The target is the bacterial DNA sulfur modification protein DndE.

Target sequence: MFSQIKTSSKNREIVSELTRKFNLGAENIIARIAIGYSLQSRKKFDPLDIKDSGGKEYSRSVLFGNYYPIYEFLVCTHYQIKNNDKDLPRYFKMHLDHGLEIIYEDIIDNPNLIGFDYLFDKIERGLSQIC

Starting minibinder sequence: LEEELSGYSKQFSLYIAAAEPGNTRYGRLKIKALEKLKKLLDIVMKEMGYSEEERKEVAEIFEKIIEKIENILQ

Modelled complex:
Amino acid sequence: MFSQIKTSSKNREIVSELTRKFNLGAENIIARIAIGYSLQSRKKFDPLDIKDSGGKEYSRSVLFGNYYPIYEFLVCTHYQIKNNDKDLPRYFKMHLDHGLEIIYEDIIDNPNLIGFDYLFDKIERGLSQIC
Amino acid sequence: LEEELSGYSKQFSLYIAAAEPGNTRYGRLKIKALEKLKKLLDIVMKEMGYSEEERKEVAEIFEKIIEKIENILQ
Repeated sequence: MFSQIKTSSKNREIVSELTRKFNLGAENIIARIAIGYSLQSRKKFDPLDIKDSGGKEYSRSVLFGNYYPIYEFLVCTHYQIKNNDKDLPRYFKMHLDHGLEIIYEDIIDNPNLIGFDYLFDKIERGLSQIC
Repeated sequence: LEEELSGYSKQFSLYIAAAEPGNTRYGRLKIKALEKLKKLLDIVMKEMGYSEEERKEVAEIFEKIIEKIENILQ
């Protein structure tokens, strides 16, 4: 069970900017969304490729709160690993970094969608896929 | 099933974010989607050998989110 992860230095600025722009509250909400975006891309990362962990630090409890078991399961399913895999925090880190970049690119393409409007646009687009 | 679950990870994260501020837009559809995700996640967890207790813990998280939305909708 890991205790913390750190973003890249670049993503420290990105998470701050997205948190202000979305006005959803704490940075952990944007970080949780980012991990979900990254996992949905179905990309898999190699922990040996980590080159920058000089950014924002998140403790496990601050990042996930009570939702950690779900995120743990999603990552473990994604990589077909058990929850005691030593690379688990590195997978979370890489998906956080990747997801922040995905969201940042998305808002460049849709600059008028901010805050809850952005959130509801994405929820609306996905509801038909589930329902 | 595992591939299908990965395809919904973004929506799960978005629904969590929407529930935290107490927003009710699309509330009944969000509940329906969360019920589906809860069931899918339990099936995949069971196939991967997760214990009944571990699966119940996850199901309770979904139930609490759904209760929040239901309480706001009344």

All structures and effects described here are computational predictions, assessed at the binding interface rather than measured.

Is S6Y with Y15W favourable or unfavourable for predicted binding? Binder Ser6 grazes target Leu39 and Gln40, while binder Tyr15 lies against target Ile123, Leu127 and Ile130.

Neither; the prediction is neutral, so the starting design stays. Tyr6 fits against target Leu39, Gln40 and Arg42 and hydrogen-bonds to His78, but Trp15 loses target Ile130. Gain and loss may cancel.

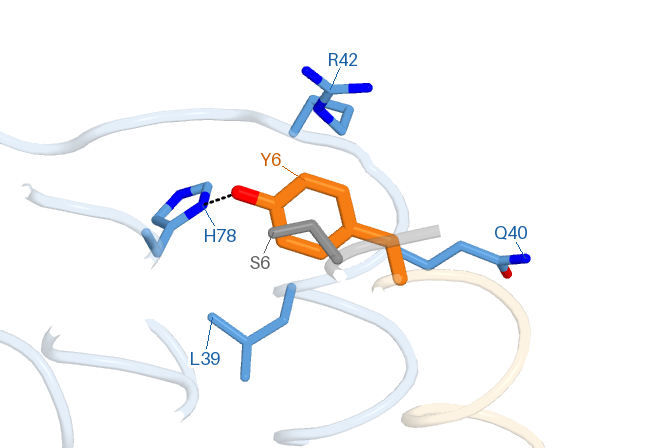
S6Y beside target Leu39, Gln40, Arg42 and His78, with the old side chain gray, the new one orange and target residues blue. The close-ups each come from a single predicted structure, whose polar contacts are dashed; the description keeps to bonds found in a majority of the models.

Do K10L and N23L together improve computed affinity? Binder Lys10 touches target Tyr37 and Gln40 and shares a backbone hydrogen bond with Gly36; Asn23, in a binder loop, meets target Phe120.

Yes, predicted affinity improves greatly, and this variant becomes the best design so far. Leu10 trades the hydrogen bond for packing against target Gly36, and Leu23 adds target Phe116. Nonpolar side chains probably suit these aromatic surroundings, though their contributions cannot be separated.

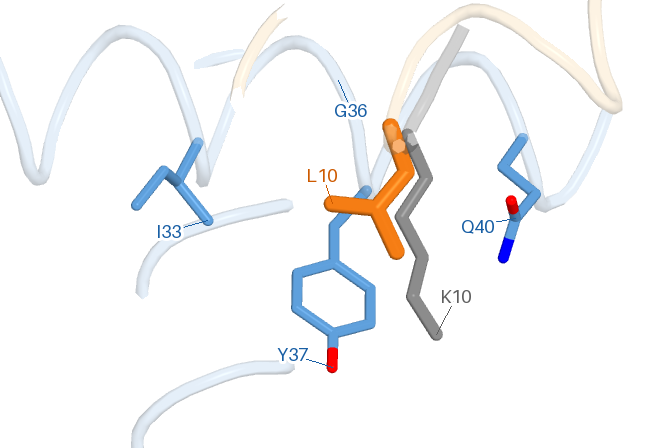
K10L among target Ile33, Gly36, Tyr37 and Gln40.

Could S13L with A33Y cost the binder some of its predicted grip? Its Ser13 touches target Ile33 and hydrogen-bonds to Tyr71 and the Arg32 backbone; its Ala33 skims target Leu127, Ile130 and Cys131.

Yes, the modelled grip loosens sharply, and both mutations are dropped. Leu13 meets target Gly36, Tyr71 and Leu74, and Tyr33 meets target Leu127 and Cys131. That packing may not repay the loss of serine's hydrogen bonds.

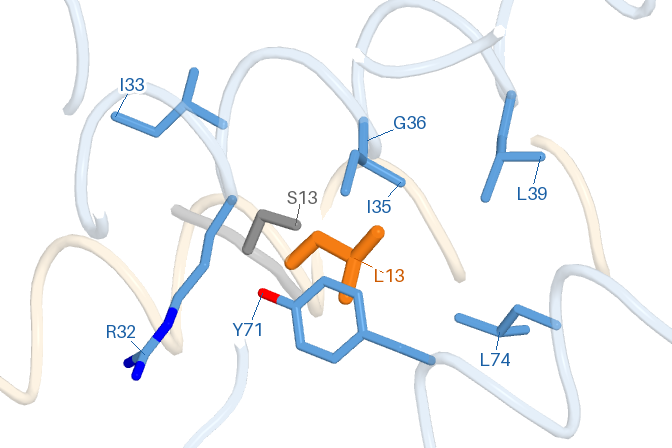
S13L near target Arg32, Gly36, Tyr71 and Leu74.

Which is predicted to bind more strongly, a variant with E20D and L41R or the best design so far? Binder Glu20 forms a salt bridge with target Arg32, and binder Leu41 rests on target Phe73.

The best design so far is predicted to be far stronger, and it stays. The variant cannot be placed reliably, so its contacts are unknown, but a charge beside target Phe73 is a plausible liability.

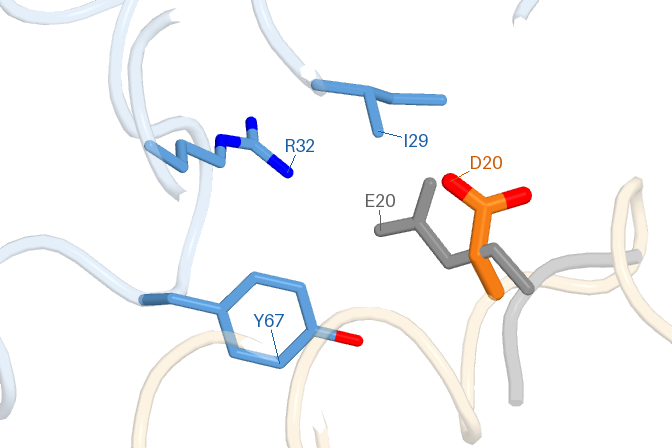
E20D with target Ile29, Arg32 and Tyr67.

Is a variant carrying L10M and I61F modelled as a weaker or stronger partner? Binder Leu10 contacts target Gly36, Tyr37 and Gln40; Ile61, in the binder's third helix, contacts target Tyr67, Pro69 and Ile70.

Much weaker, according to the prediction, and it is set aside. No dependable binding arrangement emerges. Phenylalanine might crowd its site, but either mutation could be responsible.

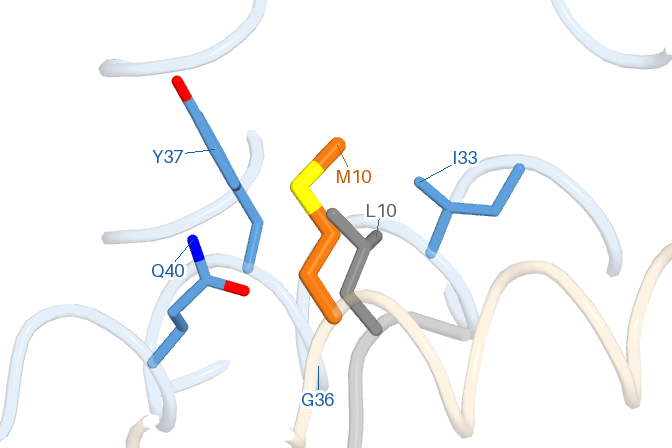
L10M with target Gly36, Tyr37 and Gln40.

Is K30I a help, a hindrance or neither? Lys30, in the binder's second helix, leans on target Ile123.

A large help to predicted binding, and it is carried forward. Ile30 keeps that contact, while binder Ala18 gains one with target Phe120. Isoleucine probably suits this hydrophobic patch because it covers it without bringing a charge.

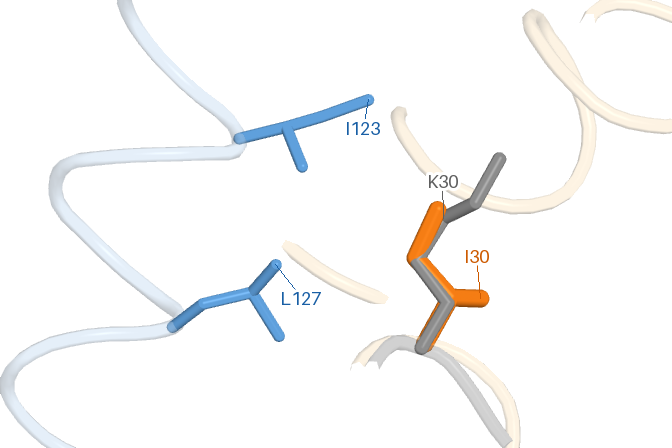
K30I beside target Ile123 and Leu127.

Are Y8N and F12K together favourable or unfavourable? Binder Tyr8 covers target Ile130, and binder Phe12 sits among target Tyr67, Ile70 and Tyr71.

Strongly unfavourable in the prediction, so neither is kept. The variant's placement is uncertain, but replacing aromatic rings with polar groups likely strips hydrophobic packing from the binder's first helix.

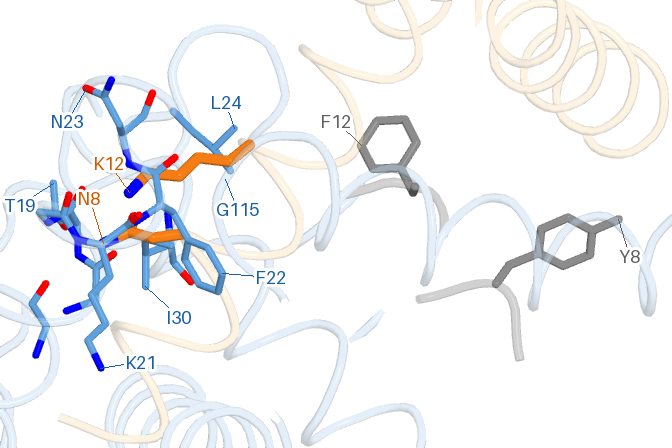
F12K and Y8N, with the variant laid onto the earlier design's pose and target Val15, Leu18, Phe22 and Leu24 among the residues drawn.

Does E3L with I30L improve predicted affinity? Binder Glu3 lies against target Arg42, and binder Ile30 against target Ile123.

No, computed affinity drops steeply, and the variant is discarded. Leu3 still meets target Arg42 but cannot complement its charge, while Leu30 loses target Ile123 and only brushes Leu127. Shape may therefore matter alongside hydrophobicity at binder position 30, although neither mutation is tested alone.

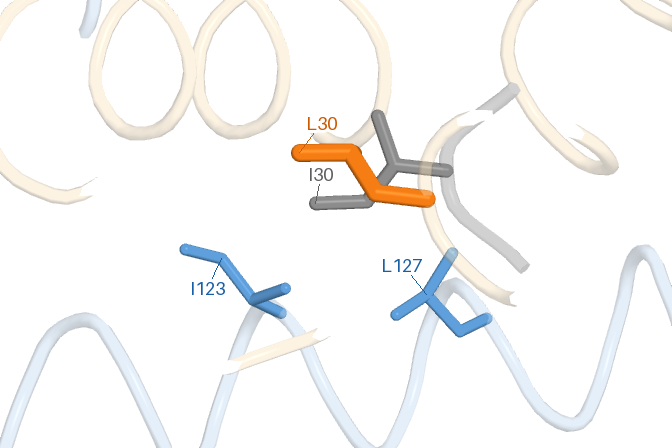
I30L beside target Ile123 and Leu127.

Could F12P with K32F loosen the binder's modelled grip? Its Phe12 engages target Tyr67, Ile70 and Tyr71, while its Lys32 hardly reaches target Cys131.

Yes, the predicted grip is far looser, and the best design so far stands. Phe32 finds target Ile130, but Pro12 touches only target Leu74. Proline removes the aromatic ring and lacks the backbone NH that helps hold a helix together, either of which could contribute.

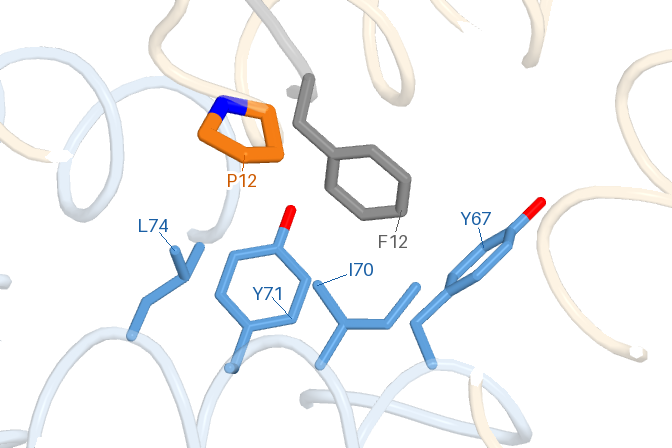
F12P among target Tyr67, Ile70, Tyr71 and Leu74.

How does L10Q rank against the best design so far? Binder Leu10 nestles against target Gly36, Tyr37 and Gln40.

The best design so far is predicted to bind more strongly, so leucine stays. Gln10 retains target Tyr37 and Gln40 but loses Gly36. This lone mutation suggests that leucine's nonpolar fit over the glycine is useful in itself.

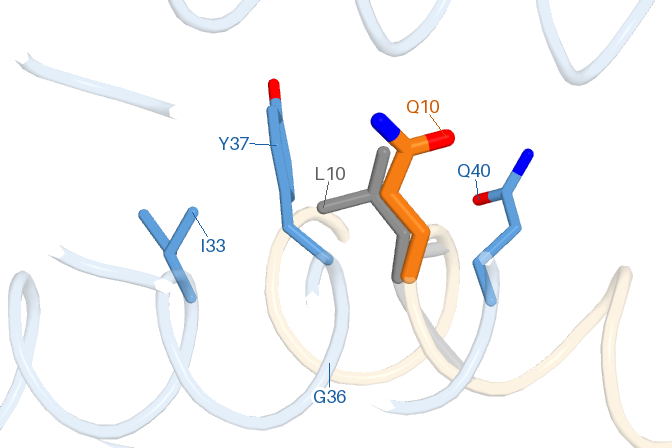
L10Q beside target Gly36, Tyr37 and Gln40.

Are S9Y and V44M expected to make a weaker or stronger partner? Binder Ser9 touches target Gly36 and Leu39 and hydrogen-bonds to the Gly36 and Gln40 backbones; binder Val44 touches target Phe73.

Far weaker, as modelled, and neither mutation is retained. Tyr9 contacts target Leu39, Gln40 and Leu74 without those hydrogen bonds, while Met44 stays on target Phe73. A bulky ring may fit poorly where the helices approach closely.

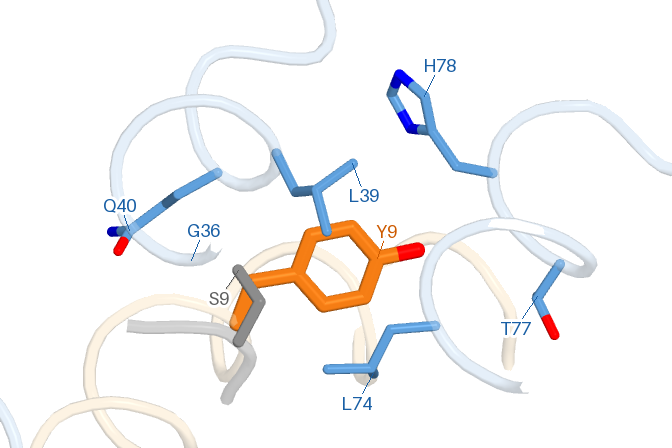
S9Y near target Gly36, Leu39, Gln40 and Leu74.

What is the verdict on L14M with L29I: help, hindrance or neither? Binder Leu14 sits among target Ile33, Leu119, Lys122 and Ile123; binder Leu29 meets target Leu127 and Cys131.

A major hindrance to predicted binding, so both leucines remain. Met14 adds target Tyr118, binder Ile29 loses target Cys131, and binder Ser13 loses its packing against target Arg32 and Ile33. Even conservative replacements seem able to unsettle this fit.

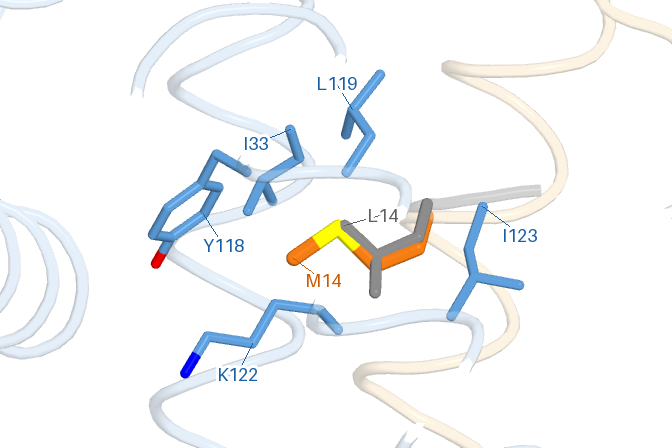
L14M among target Ile33, Tyr118, Leu119, Lys122 and Ile123.

Is I61M favourable or unfavourable for predicted binding? Binder Ile61 rests against target Tyr67, Pro69 and Ile70.

It is computed to be highly unfavourable and is not adopted. Met61 keeps those neighbours and adds target Asn66, so local contacts do not explain the drop. Elsewhere, binder Glu20 loses its salt bridge and binder Gln11 leaves target Ile130, perhaps reflecting a wider shift.

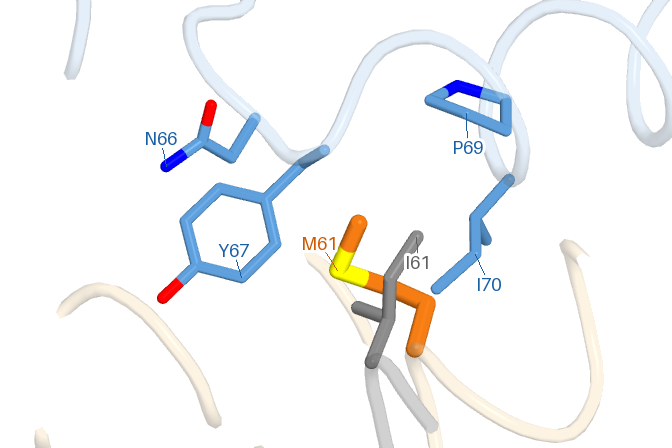
I61M beside target Asn66, Tyr67, Pro69 and Ile70.

Would E20R improve the binder's computed affinity? Its Glu20 pairs with the charge of target Arg32, and both touches and hydrogen-bonds to target Tyr67.

No, predicted affinity is about steady, and glutamate stays. Binder Arg20 gives up those interactions and hydrogen-bonds to the backbone of target Leu24. The salt bridge therefore seems replaceable, which hints that L41R mattered in the earlier E20D pairing, without proving it.

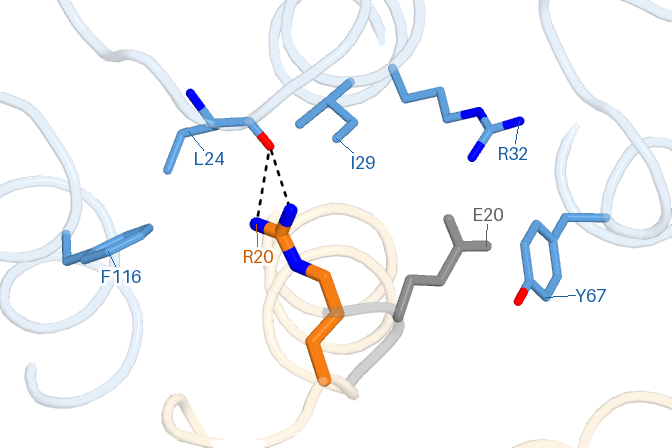
E20R near target Leu24, Arg32 and Tyr67.

Might L5G with V44I cost some predicted grip on the target? Binder Leu5 spans target Phe73, Leu74 and Thr77, and binder Val44 also meets Phe73.

Yes, the expected grip weakens greatly, and the variant is left behind. Ile44 holds on to target Phe73, but Gly5 makes only faint contact with target Leu74. Glycine probably leaves a packing gap and may destabilise the helix.

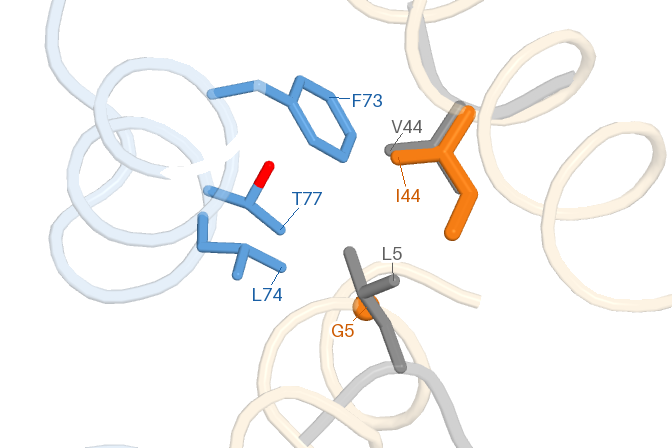
L5G and V44I beside target Phe73, Leu74 and Thr77.

Which is expected to bind more strongly, the best design so far or a variant with S6I and P21L? Binder Ser6 only brushes target Leu39, Gln40 and Arg42, and binder Pro21 has no consistent target contact.

The variant is predicted to be stronger, and both mutations are kept. Ile6 reaches target Leu74, Thr77 and His78, while Leu21 reaches target Leu24 and Ile29. Together, the added packing apparently outweighs the loss of binder Ser9's hydrogen bonds to the target backbone.

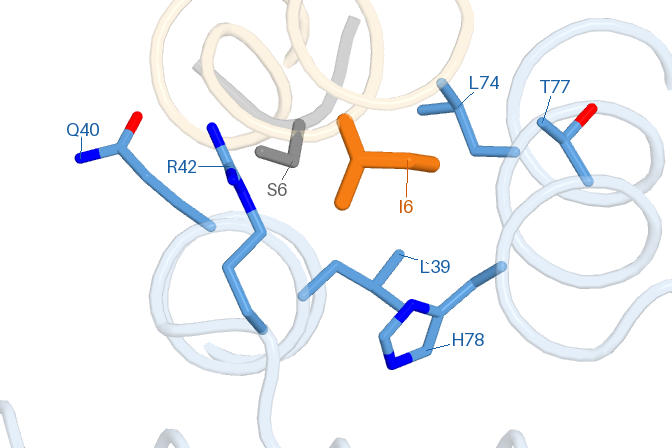
S6I among target Leu39, Gln40, Leu74, Thr77 and His78.

The best design overall carries S6I, K10L, P21L, N23L and K30I, and is predicted to bind far better than the start, with a confidently modelled interface.

Final sequence: LEEELIGYSLQFSLYIAAAELGLTRYGRLIIKALEKLKKLLDIVMKEMGYSEEERKEVAEIFEKIIEKIENILQ

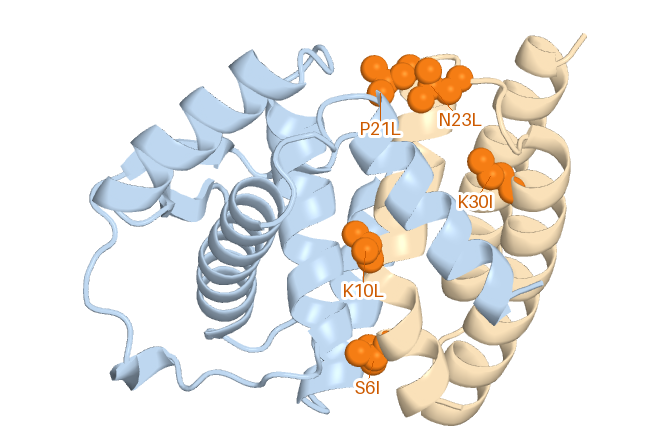
The final complex, with the target pale blue, the binder pale orange and side chains that differ from the start as orange spheres.

The predictions favour a binder whose first helix lays nonpolar side chains along the target's helices: Leu5 on target Phe73 and Leu74, Leu10 over target Gly36 and Tyr37, Phe12 by target Ile70, and Leu14 between target Ile33 and Ile123. Small serines appear to suit binder positions 9 and 13, with Ser13 hydrogen-bonding to target Arg32 and Tyr71.

Single mutations give the clearest support for binder Leu10, for Ile30 against target Ile123, and for Ile61 against target Tyr67, Pro69 and Ile70. Binder Ile6, Leu21 and Leu23 extend the hydrophobic coverage, though each is supported only as part of a pair. Binder position 20 tolerates glutamate or arginine.

The predictions argue against glutamine at binder position 10, lysine at 30 and methionine at 61. Less certainly, since these come in pairs, they discourage bulk at 9 and 13, glycine at 5, proline at 12, and polar or charged replacements at 8, 12 and 41. Hydrophobic side chains appear to help only where their shape fits.